Side-chain changes in a nanobody against a Halorientalis DUF7344 protein

The target was the DUF7344 domain-containing protein from Halorientalis.

Target sequence: MATHTVNTRSSGEGDLELPPDVVDSLLASPARRRILRQLRNAGEAMPVDDLAAAVAASAAHGEGTDTAAGEGEAVPTDRQRARADIYQRHLPRLTETGVVTFDSRLGTVEYTGGPRLTERLDEEP

Starting nanobody, numbered sequentially along the chain: QLQLVESGGGLVQAGGSMRLSCAASRNIVFWDVGWHRQAPGKQRELVAKINILSTDYADSVKGRFTISRDNTKNTVYLQMNSLKVEDTAVYYCAAYSFLLEEWYWGQGTQVTVSS

Co-folded model of the target and the binder:
């Protein structure tokens, strides 16, 4: 799948056009949507460890209410599992597509998706 | 879209050391990256693999070879110590694209260990 339809880096913003099927693939995972929203809403780079804590804390906060998604998919049981899932299940695709940027020195991640992905992310239930 | 360029191969005497480098044209920190080798008349075999969480080695090289990376240079290394004649092979760097679900390969670098 080629992304050559993206304009040359004219401004350096996250205005990267991804093929629709790649966007669909990124957004197919409820856990991945949650991660993207956390990073978009942070508006700045954050440590992967803090992201894992936020994902785990989300689960704890919502335990008093039934989640529409299955517990295993939407809410990891602990921070260590969340961290491993982020590194092994999510960051490979998110960084390869360029919608998330990883700084290996700091262990930080940042949302770098363009307006189209952001718009789709806001439209999801 | 990904280019992998191996370097560092050559001729070395048995018992010697050599370091191979694999420079990637983009960030590969989350990719599965490995060194494979193919000796004359043999099938290509995985020698060492690295990803963000772990490393793994073929039994025949454990304790002698070390895979590592420098993420600031998008480069993966294979340090080869206590080299043996049976380590003679073409060594290939390979990286797995999770987006395309396929492997990218370098062109290979020859390592020749003489007795």
């Amino acid at each position: 799948m080629a992304t050559h339809t993206v304009n040359t880096r004219s401004s350096g913003e996250g205005d990267l056009e991804l093929p629709p099927d790649v966007v669909d693939s990124l957004l197919a995972s409820p856990a991945r949507r949650r991660i993207l929203r956390q990073l978009r809403n942070a508006g700045e780079a954050m440590p992967v460890d803090d992201l894992a804590a936020a994902v785990a804390a989300s689960a704890a906060h919502g335990e008093g209410t039934d989640t529409a998604a299955g517990e295993g998919e939407a809410v990891p049981t602990d921070r260590q599992r969340a961290r491993a899932d982020i590194y092994q299940r999510h960051l490979p695709r998110l960084t390869e597509t360029g919608v998330v940027t990883f700084d290996s020195r700091l262990g930080t991640v940042e949302y770098t998706g363009g307006p189209r992905l952001t718009e789709r992310l806001d439209e999801e239930p | 879209q990904l280019q992998l360029v191996e370097s560092g191969g050559g001729l070395v005497q048995a018992g010697g050391s050599m370091r191979l480098s694999c420079a990637a044209s983009r960030n590969i920190v989350f990719w599965d990256v490995g060194w494979h080798r193919q000796a004359p008349g043999k099938q290509r075999e995985l020698v060492a693999k690295i990803n963000i969480l772990s490393t793994d080695y073929a039994d025949s090289v454990k304790g002698r070879f070390t895979i590592s990376r420098d993420n600031t240079k998008n480069t993966v290394y294979l340090q080869m110590n206590s080299l043996k004649v049976e380590d003679t092979a073409v060594y290939y760097c390979a990286a797995y694209s999770f987006l395309l679900e396929e492997w990218y390969w370098g062109q290979g670098t020859q390592v020749t260990v003489s007795s």

All structures, and all judgments of whether a change strengthened, weakened or preserved binding, were computed rather than measured.

The first variant changed the binder's Leu100 to Asp in CDR3, where leucine only grazed target Glu96. With this change, the binder was predicted to hold the target about as tightly, so the starting design remained the current lead. Aspartate put a negative charge near that of Glu96, apparently at little cost in so peripheral a position.

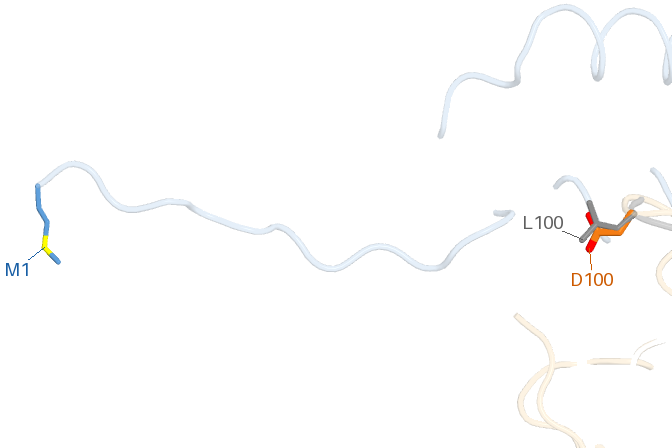
Leu100 to Asp, with the old side chain in gray, the new one in orange and target Met1 in blue. Only one of the repeated predictions is pictured each time, with dashes for its possible hydrogen bonds; the text counts only contacts that most of the models share.

Leu53 to Phe in CDR2 was paired with Leu99 to Lys in CDR3. Leu53 rested on target Gln88, while Leu99 lay against target Val22, Glu96 and Thr97 and made a backbone hydrogen bond to Glu96. Predicted affinity fell far below that of the current lead. The complex could not be modeled reliably, so neither change could be singled out.

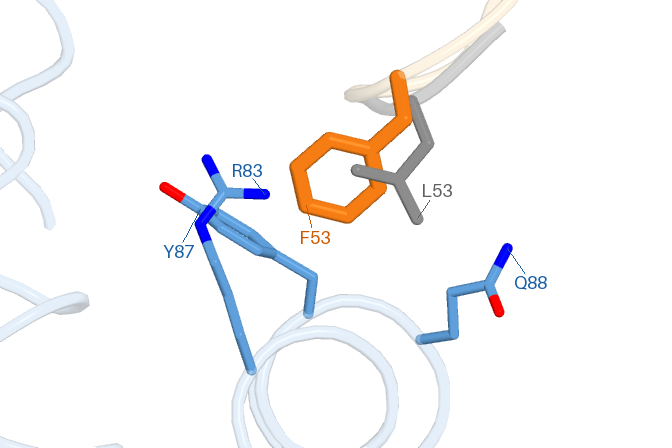
Leu53 to Phe, overlaid on the earlier design's pose, with target Arg83, Tyr87 and Gln88.

Phe30 to Trp altered a CDR1 residue nestled among target Tyr87, Leu91, Pro92, Thr95 and Phe102. This variant showed much poorer predicted binding. No dependable pose emerged, possibly because the larger indole ring did not fit this mostly hydrophobic patch.

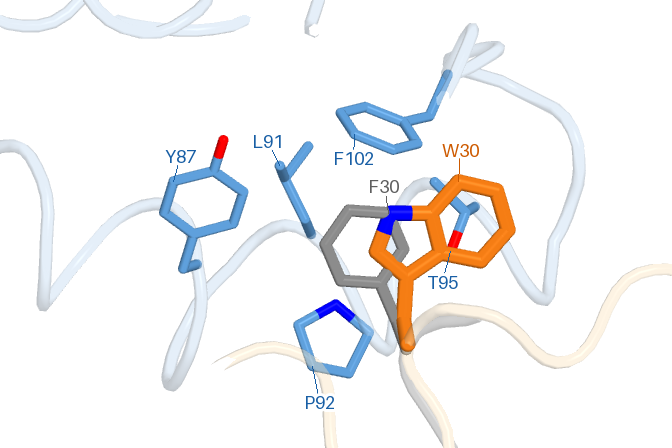
Phe30 to Trp, overlaid on the earlier design's pose, with target Tyr87, Leu91, Pro92, Thr95 and Phe102.

The binder's Leu53, which leaned on target Gln88, was next changed to Tyr. In the model, this left binding essentially unaffected. Tyrosine contacted target Ala84, Tyr87 and Gln88 and hydrogen-bonded to the backbone of Arg83 and Ala84. These bonds may only have repaid the cost of displacing water from the groups involved.

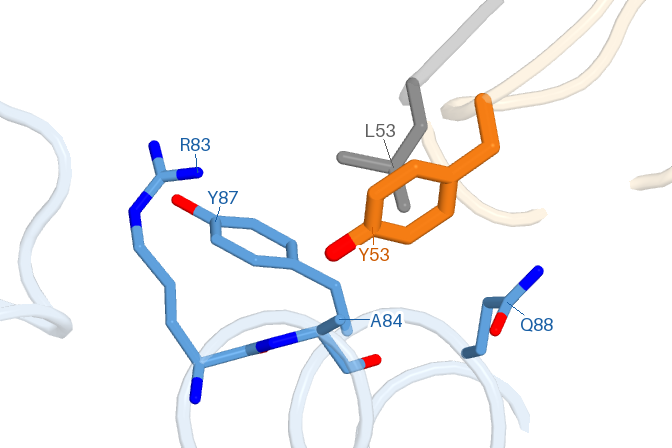
Leu53 to Tyr, with target Arg83, Ala84, Tyr87 and Gln88.

Leu100 to Arg replaced the CDR3 leucine that brushed target Glu96. With arginine, the binder was predicted to bind more tightly, and this variant became the current lead. Arg100 itself still only skimmed Glu96. Elsewhere, binder Leu53 gained contact with target Ala84, and binder Phe98 met target Arg93 but lost its backbone hydrogen bond to Glu96. Attraction to the nearby negative charge, or a small shift in seating, may have helped.

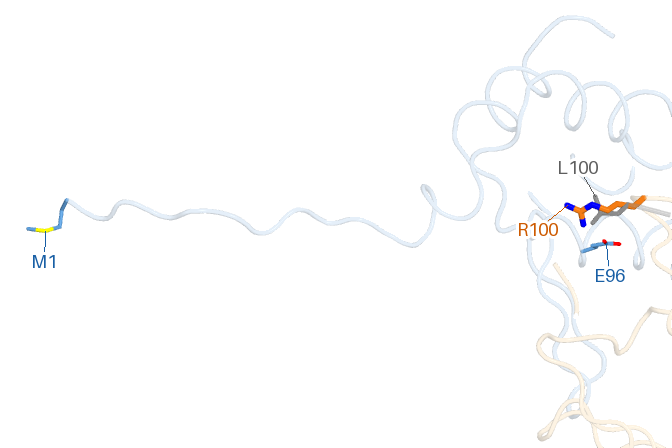
Leu100 to Arg, with target Met1 and Glu96.

Asn51 to Pro changed a CDR2 residue in marginal contact with target Gln88. Computed affinity declined steeply from the current lead, and the binder could not be placed with confidence. Proline restricts the backbone and lacks an amide hydrogen, so it may have distorted the loop carrying binder Ile52 and Leu53.

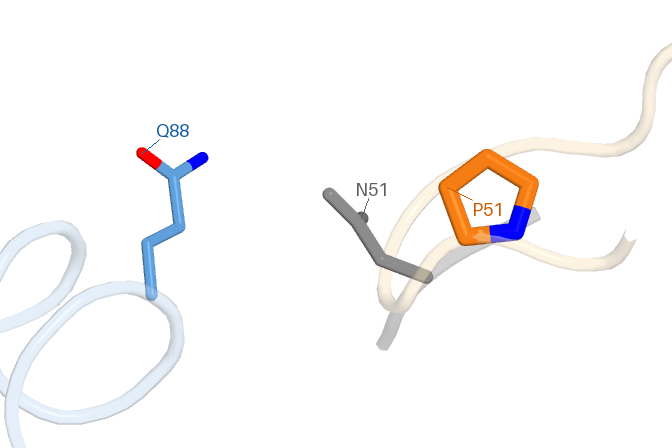
Asn51 to Pro, with target Gln88.

Phe30 to Leu removed the CDR1 ring that sat among target Tyr87, Leu91, Pro92, Thr95 and Phe102. The variant showed better predicted binding and became the current lead, with Arg100 retained. Leucine reached the same residues, while binder Val29 gained contact with target Phe102 and Ser104. A smaller hydrophobic side chain probably let the loop settle more comfortably.

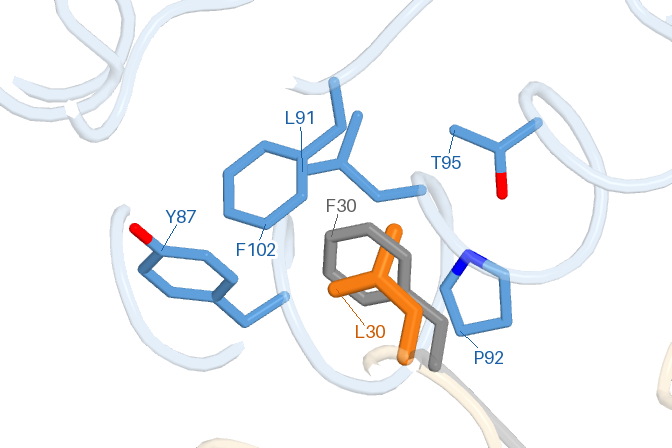
Phe30 to Leu, with target Tyr87, Leu91, Pro92, Thr95 and Phe102.

In CDR2, Ile52 lay against target Tyr87 and was changed to Leu. As modeled, this impaired binding. Leucine kept the Tyr87 contact and also reached target Phe102, so the contacts did not explain the decline. Isoleucine, which branches closer to the backbone, may have better supported the loop's shape.

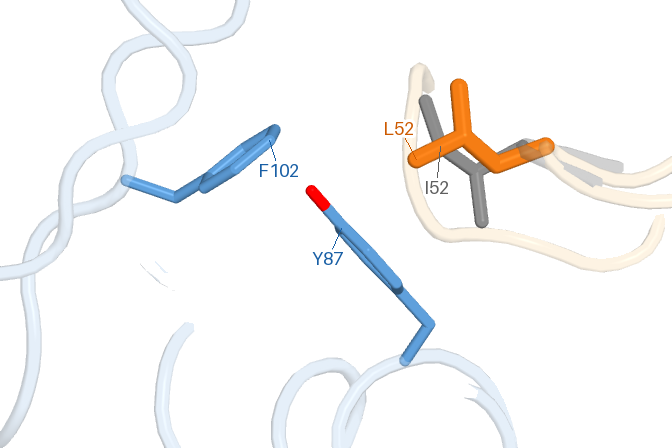
Ile52 to Leu, with target Tyr87 and Phe102.

Leu99 to Ile altered a CDR3 residue that contacted target Glu96 and Thr97 and hydrogen-bonded to Glu96 through its backbone. With isoleucine, the binder was expected to bind about as tightly, and the change was not kept. Ile99 preserved those interactions and added target Arg93, while binder Leu30 lost contact with target Pro92. The gain and loss may have offset each other.

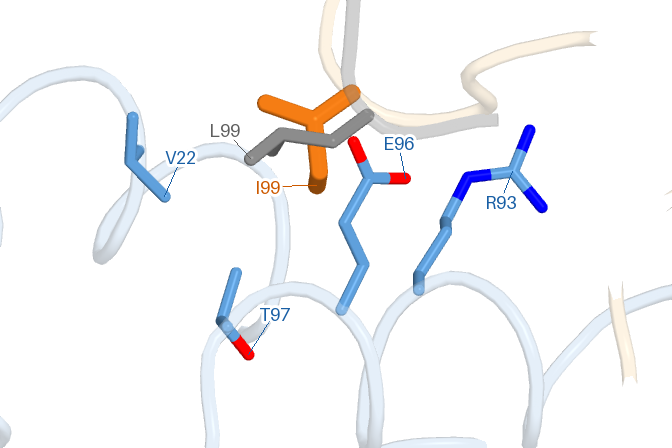
Leu99 to Ile, with target Val22, Arg93, Glu96 and Thr97.

Trp31 to Tyr in CDR1 came together with Leu99 to Glu. Both original residues lay against target Glu96, and Leu99 also met target Thr97. Predicted affinity dropped below that of the current lead. Tyr31 had no stable contact, while Glu99 touched target Pro92, Arg93 and Glu96, bringing like charges together. Binder Leu30 lost contact with target Thr95, and the hydrogen bonds from binder Ser97 to Glu96 and from the binder's Phe98 backbone to Arg93 disappeared. Repulsion, loss of the tryptophan's packing, or both could have been responsible.

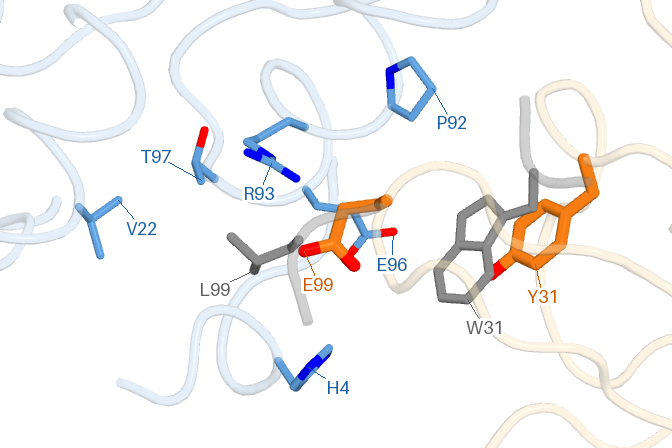
Leu99 to Glu and Trp31 to Tyr, with target residues including Pro92, Arg93, Glu96 and Thr97.

Asp32 to Ile in CDR1 was combined with Phe98 to His in CDR3. Asp32 had no lasting target contact, whereas Phe98 lay against target Pro92 and Arg93, its backbone hydrogen-bonded to Arg93 and Glu96. The variant showed better computed binding, and both changes joined Leu30 and Arg100 in the current lead. His98 kept the same interactions and Ile32 still had no consistent partner, so the contacts revealed neither the reason nor which change mattered.

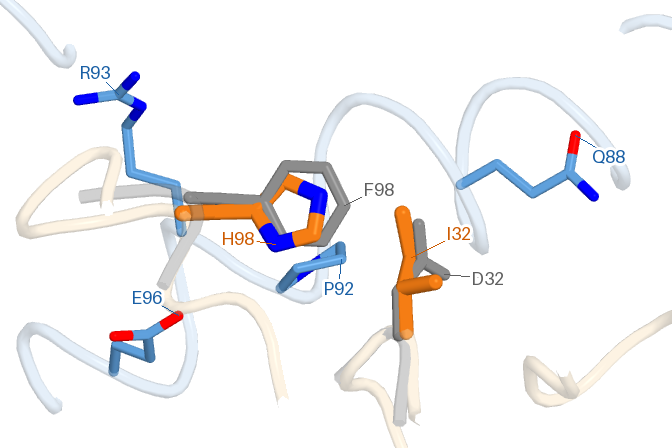
Phe98 to His and Asp32 to Ile, with target Gln88, Pro92, Arg93 and Glu96.

Leu30 to Arg was paired with Tyr96 to Leu in CDR3. Leu30 occupied the patch around target Leu91 and Phe102, while binder Tyr96 scarcely reached target Glu96. When modeled, the pair severely impaired binding and gave no trustworthy pose. Placing a charge on the hydrophobic patch was a plausible cause, although the Tyr96 change could have contributed.

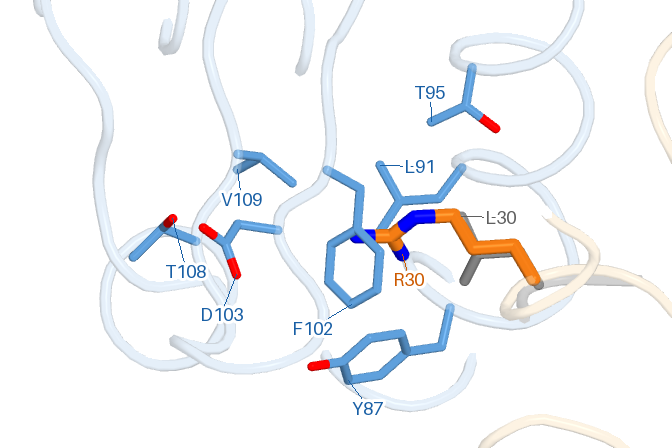
Leu30 to Arg, overlaid on the earlier design's pose, with target residues including Tyr87, Leu91, Thr95 and Phe102.

Leu53 to Asp replaced a CDR2 side chain that now rested on target Ala84, Tyr87 and Gln88. With aspartate, the binder was predicted to bind less tightly. Asp53 only grazed target Arg83 and Tyr87, although binder Arg26 gained a hydrogen bond to the backbone of target Glu96. The short, charged side chain seemed unable to cover the helix surface as leucine or tyrosine had.

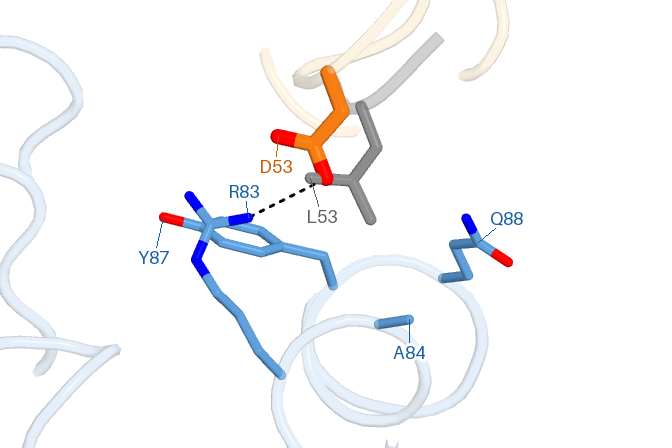
Leu53 to Asp, with target Arg83, Ala84, Tyr87 and Gln88.

Val29 to Tyr enlarged a CDR1 residue that touched target Phe102 and Ser104. Computed affinity declined from the current lead. Tyrosine touched the same residues, leaving no clear explanation in the contacts, though a compact side chain may have fitted better there.

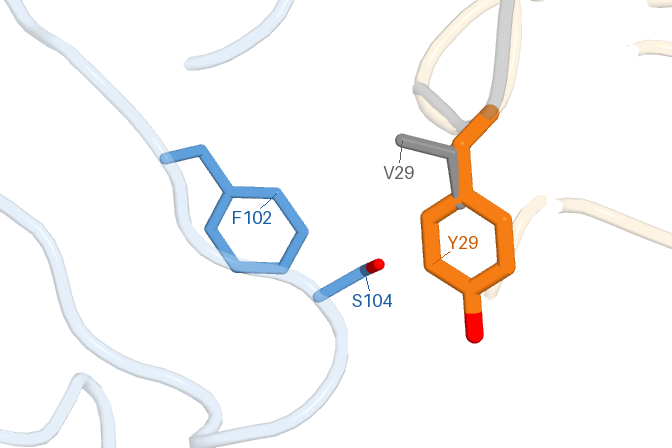
Val29 to Tyr, with target Phe102 and Ser104.

Trp31 to Pro removed the CDR1 indole that lay against target Glu96. This variant showed far poorer predicted binding. Proline made no sustained contact with the target, as with tyrosine before it, and may also have bent the backbone beside binder Leu30.

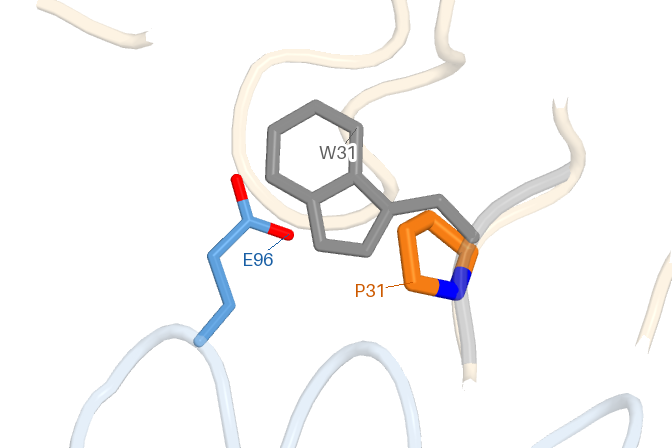
Trp31 to Pro, with target Glu96.

Leu30 to Phe and His98 to Phe restored starting residues while keeping Ile32 and Arg100. Leu30 sat in the hydrophobic patch, and His98 contacted target Pro92 and Arg93, with backbone hydrogen bonds to Arg93 and Glu96. In the model, the pair greatly weakened binding. Phe30 touched the same patch, but Phe98 kept only Pro92. Binder Val29 also lost target Ser104, and binder Ile52 lost a contact it had by then made with target Phe102. The bulkier rings may have unsettled the loops, though their separate effects were not resolved here.

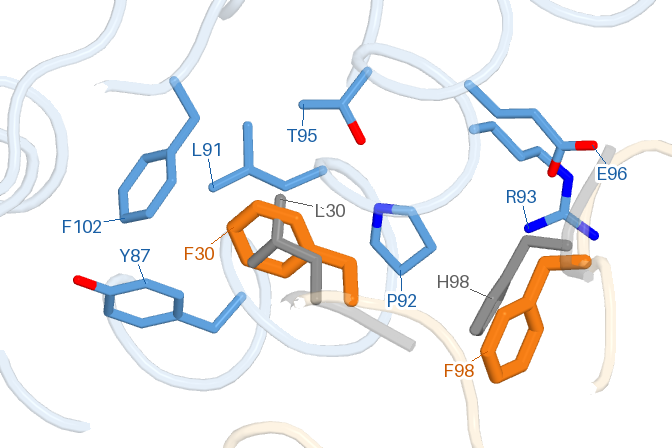
Leu30 to Phe and His98 to Phe, with target residues including Tyr87, Pro92, Arg93, Glu96 and Phe102.

Ser54 to Leu changed a CDR2 residue that just brushed target Gln88. With leucine, the binder was predicted to bind about as tightly, and serine stayed. Leucine also made only glancing contact with Gln88, suggesting that its extra hydrophobic surface went largely unused.

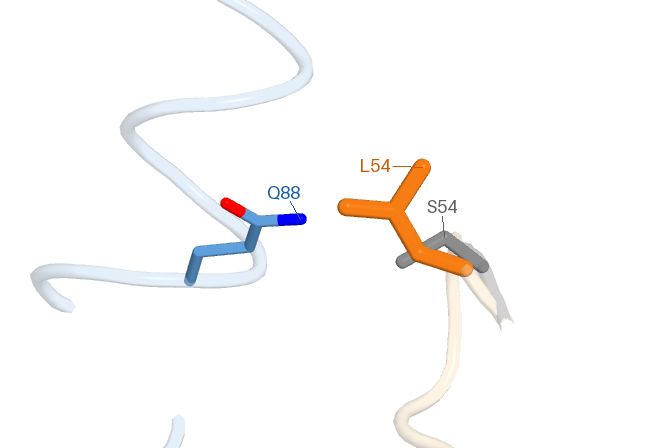
Ser54 to Leu, with target Gln88.

Leu30 to Lys was combined with Tyr96 to Phe. Leu30 lay among target Tyr87, Leu91, Pro92, Thr95 and Phe102, and binder Tyr96 skimmed target Glu96. Predicted affinity fell sharply from the current lead, and no reliable arrangement was found. As with arginine, a charge in the hydrophobic patch was the likely problem, but both variants also altered binder Tyr96.

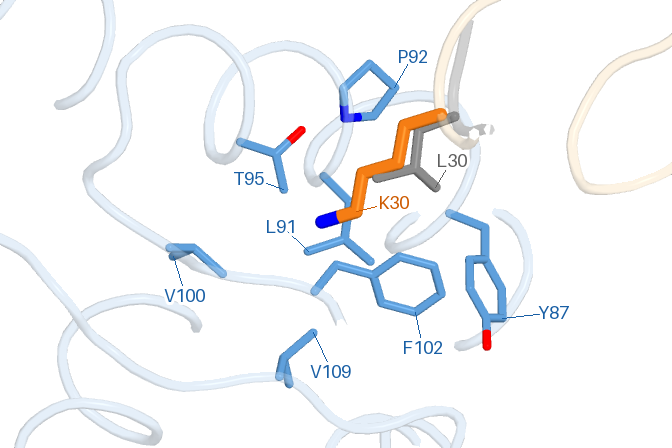
Leu30 to Lys, overlaid on the earlier design's pose, with target residues including Tyr87, Leu91, Pro92 and Phe102.

Ser54 to Thr added a methyl group to the CDR2 residue lying lightly against target Gln88. The variant showed essentially unchanged predicted binding and was not adopted. Threonine's contact was equally faint, consistent with a tolerant position at the rim of the interface.

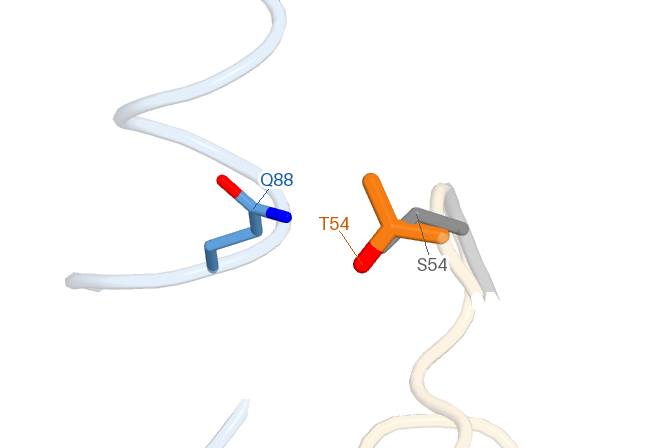
Ser54 to Thr, with target Gln88.

The best design overall carried Phe30 to Leu, Asp32 to Ile, Phe98 to His and Leu100 to Arg. It was predicted to bind far better than the starting nanobody, with a confidently modeled interface.

Final sequence: QLQLVESGGGLVQAGGSMRLSCAASRNIVLWIVGWHRQAPGKQRELVAKINILSTDYADSVKGRFTISRDNTKNTVYLQMNSLKVEDTAVYYCAAYSHLREEWYWGQGTQVTVSS

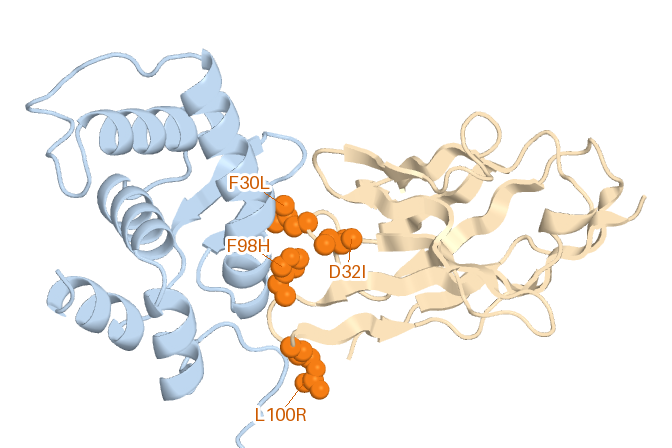
The whole final complex, with the target in pale blue, the binder in pale orange and the side chains that differ from the start as orange spheres.

The predictions favored a medium-sized hydrophobic side chain at binder position 30, against target Tyr87, Leu91, Pro92, Thr95 and Phe102. Leucine did better there than phenylalanine, and tryptophan much worse. Around it, they preferred valine to tyrosine at binder position 29, isoleucine to leucine at 52, and leucine or tyrosine at 53 to cover the target helix.

At target Arg93 and Glu96, the favored design combined packing with polar bonds. Binder Trp31 lay against Glu96, which was hydrogen-bonded by binder Ser97 and the backbones of His98 and Leu99, while binder Glu101 formed a salt bridge with Arg93. Either leucine or isoleucine suited binder position 99, arginine was preferred at 100, and His98 and Ile32 were favored as a pair. Position 54 made little difference.

The predictions argued against proline at binder positions 31 and 51, aspartate at 53 and extra bulk at 30. Less certainly, because the evidence came from paired changes, they also argued against a charged side chain at 30 or 99.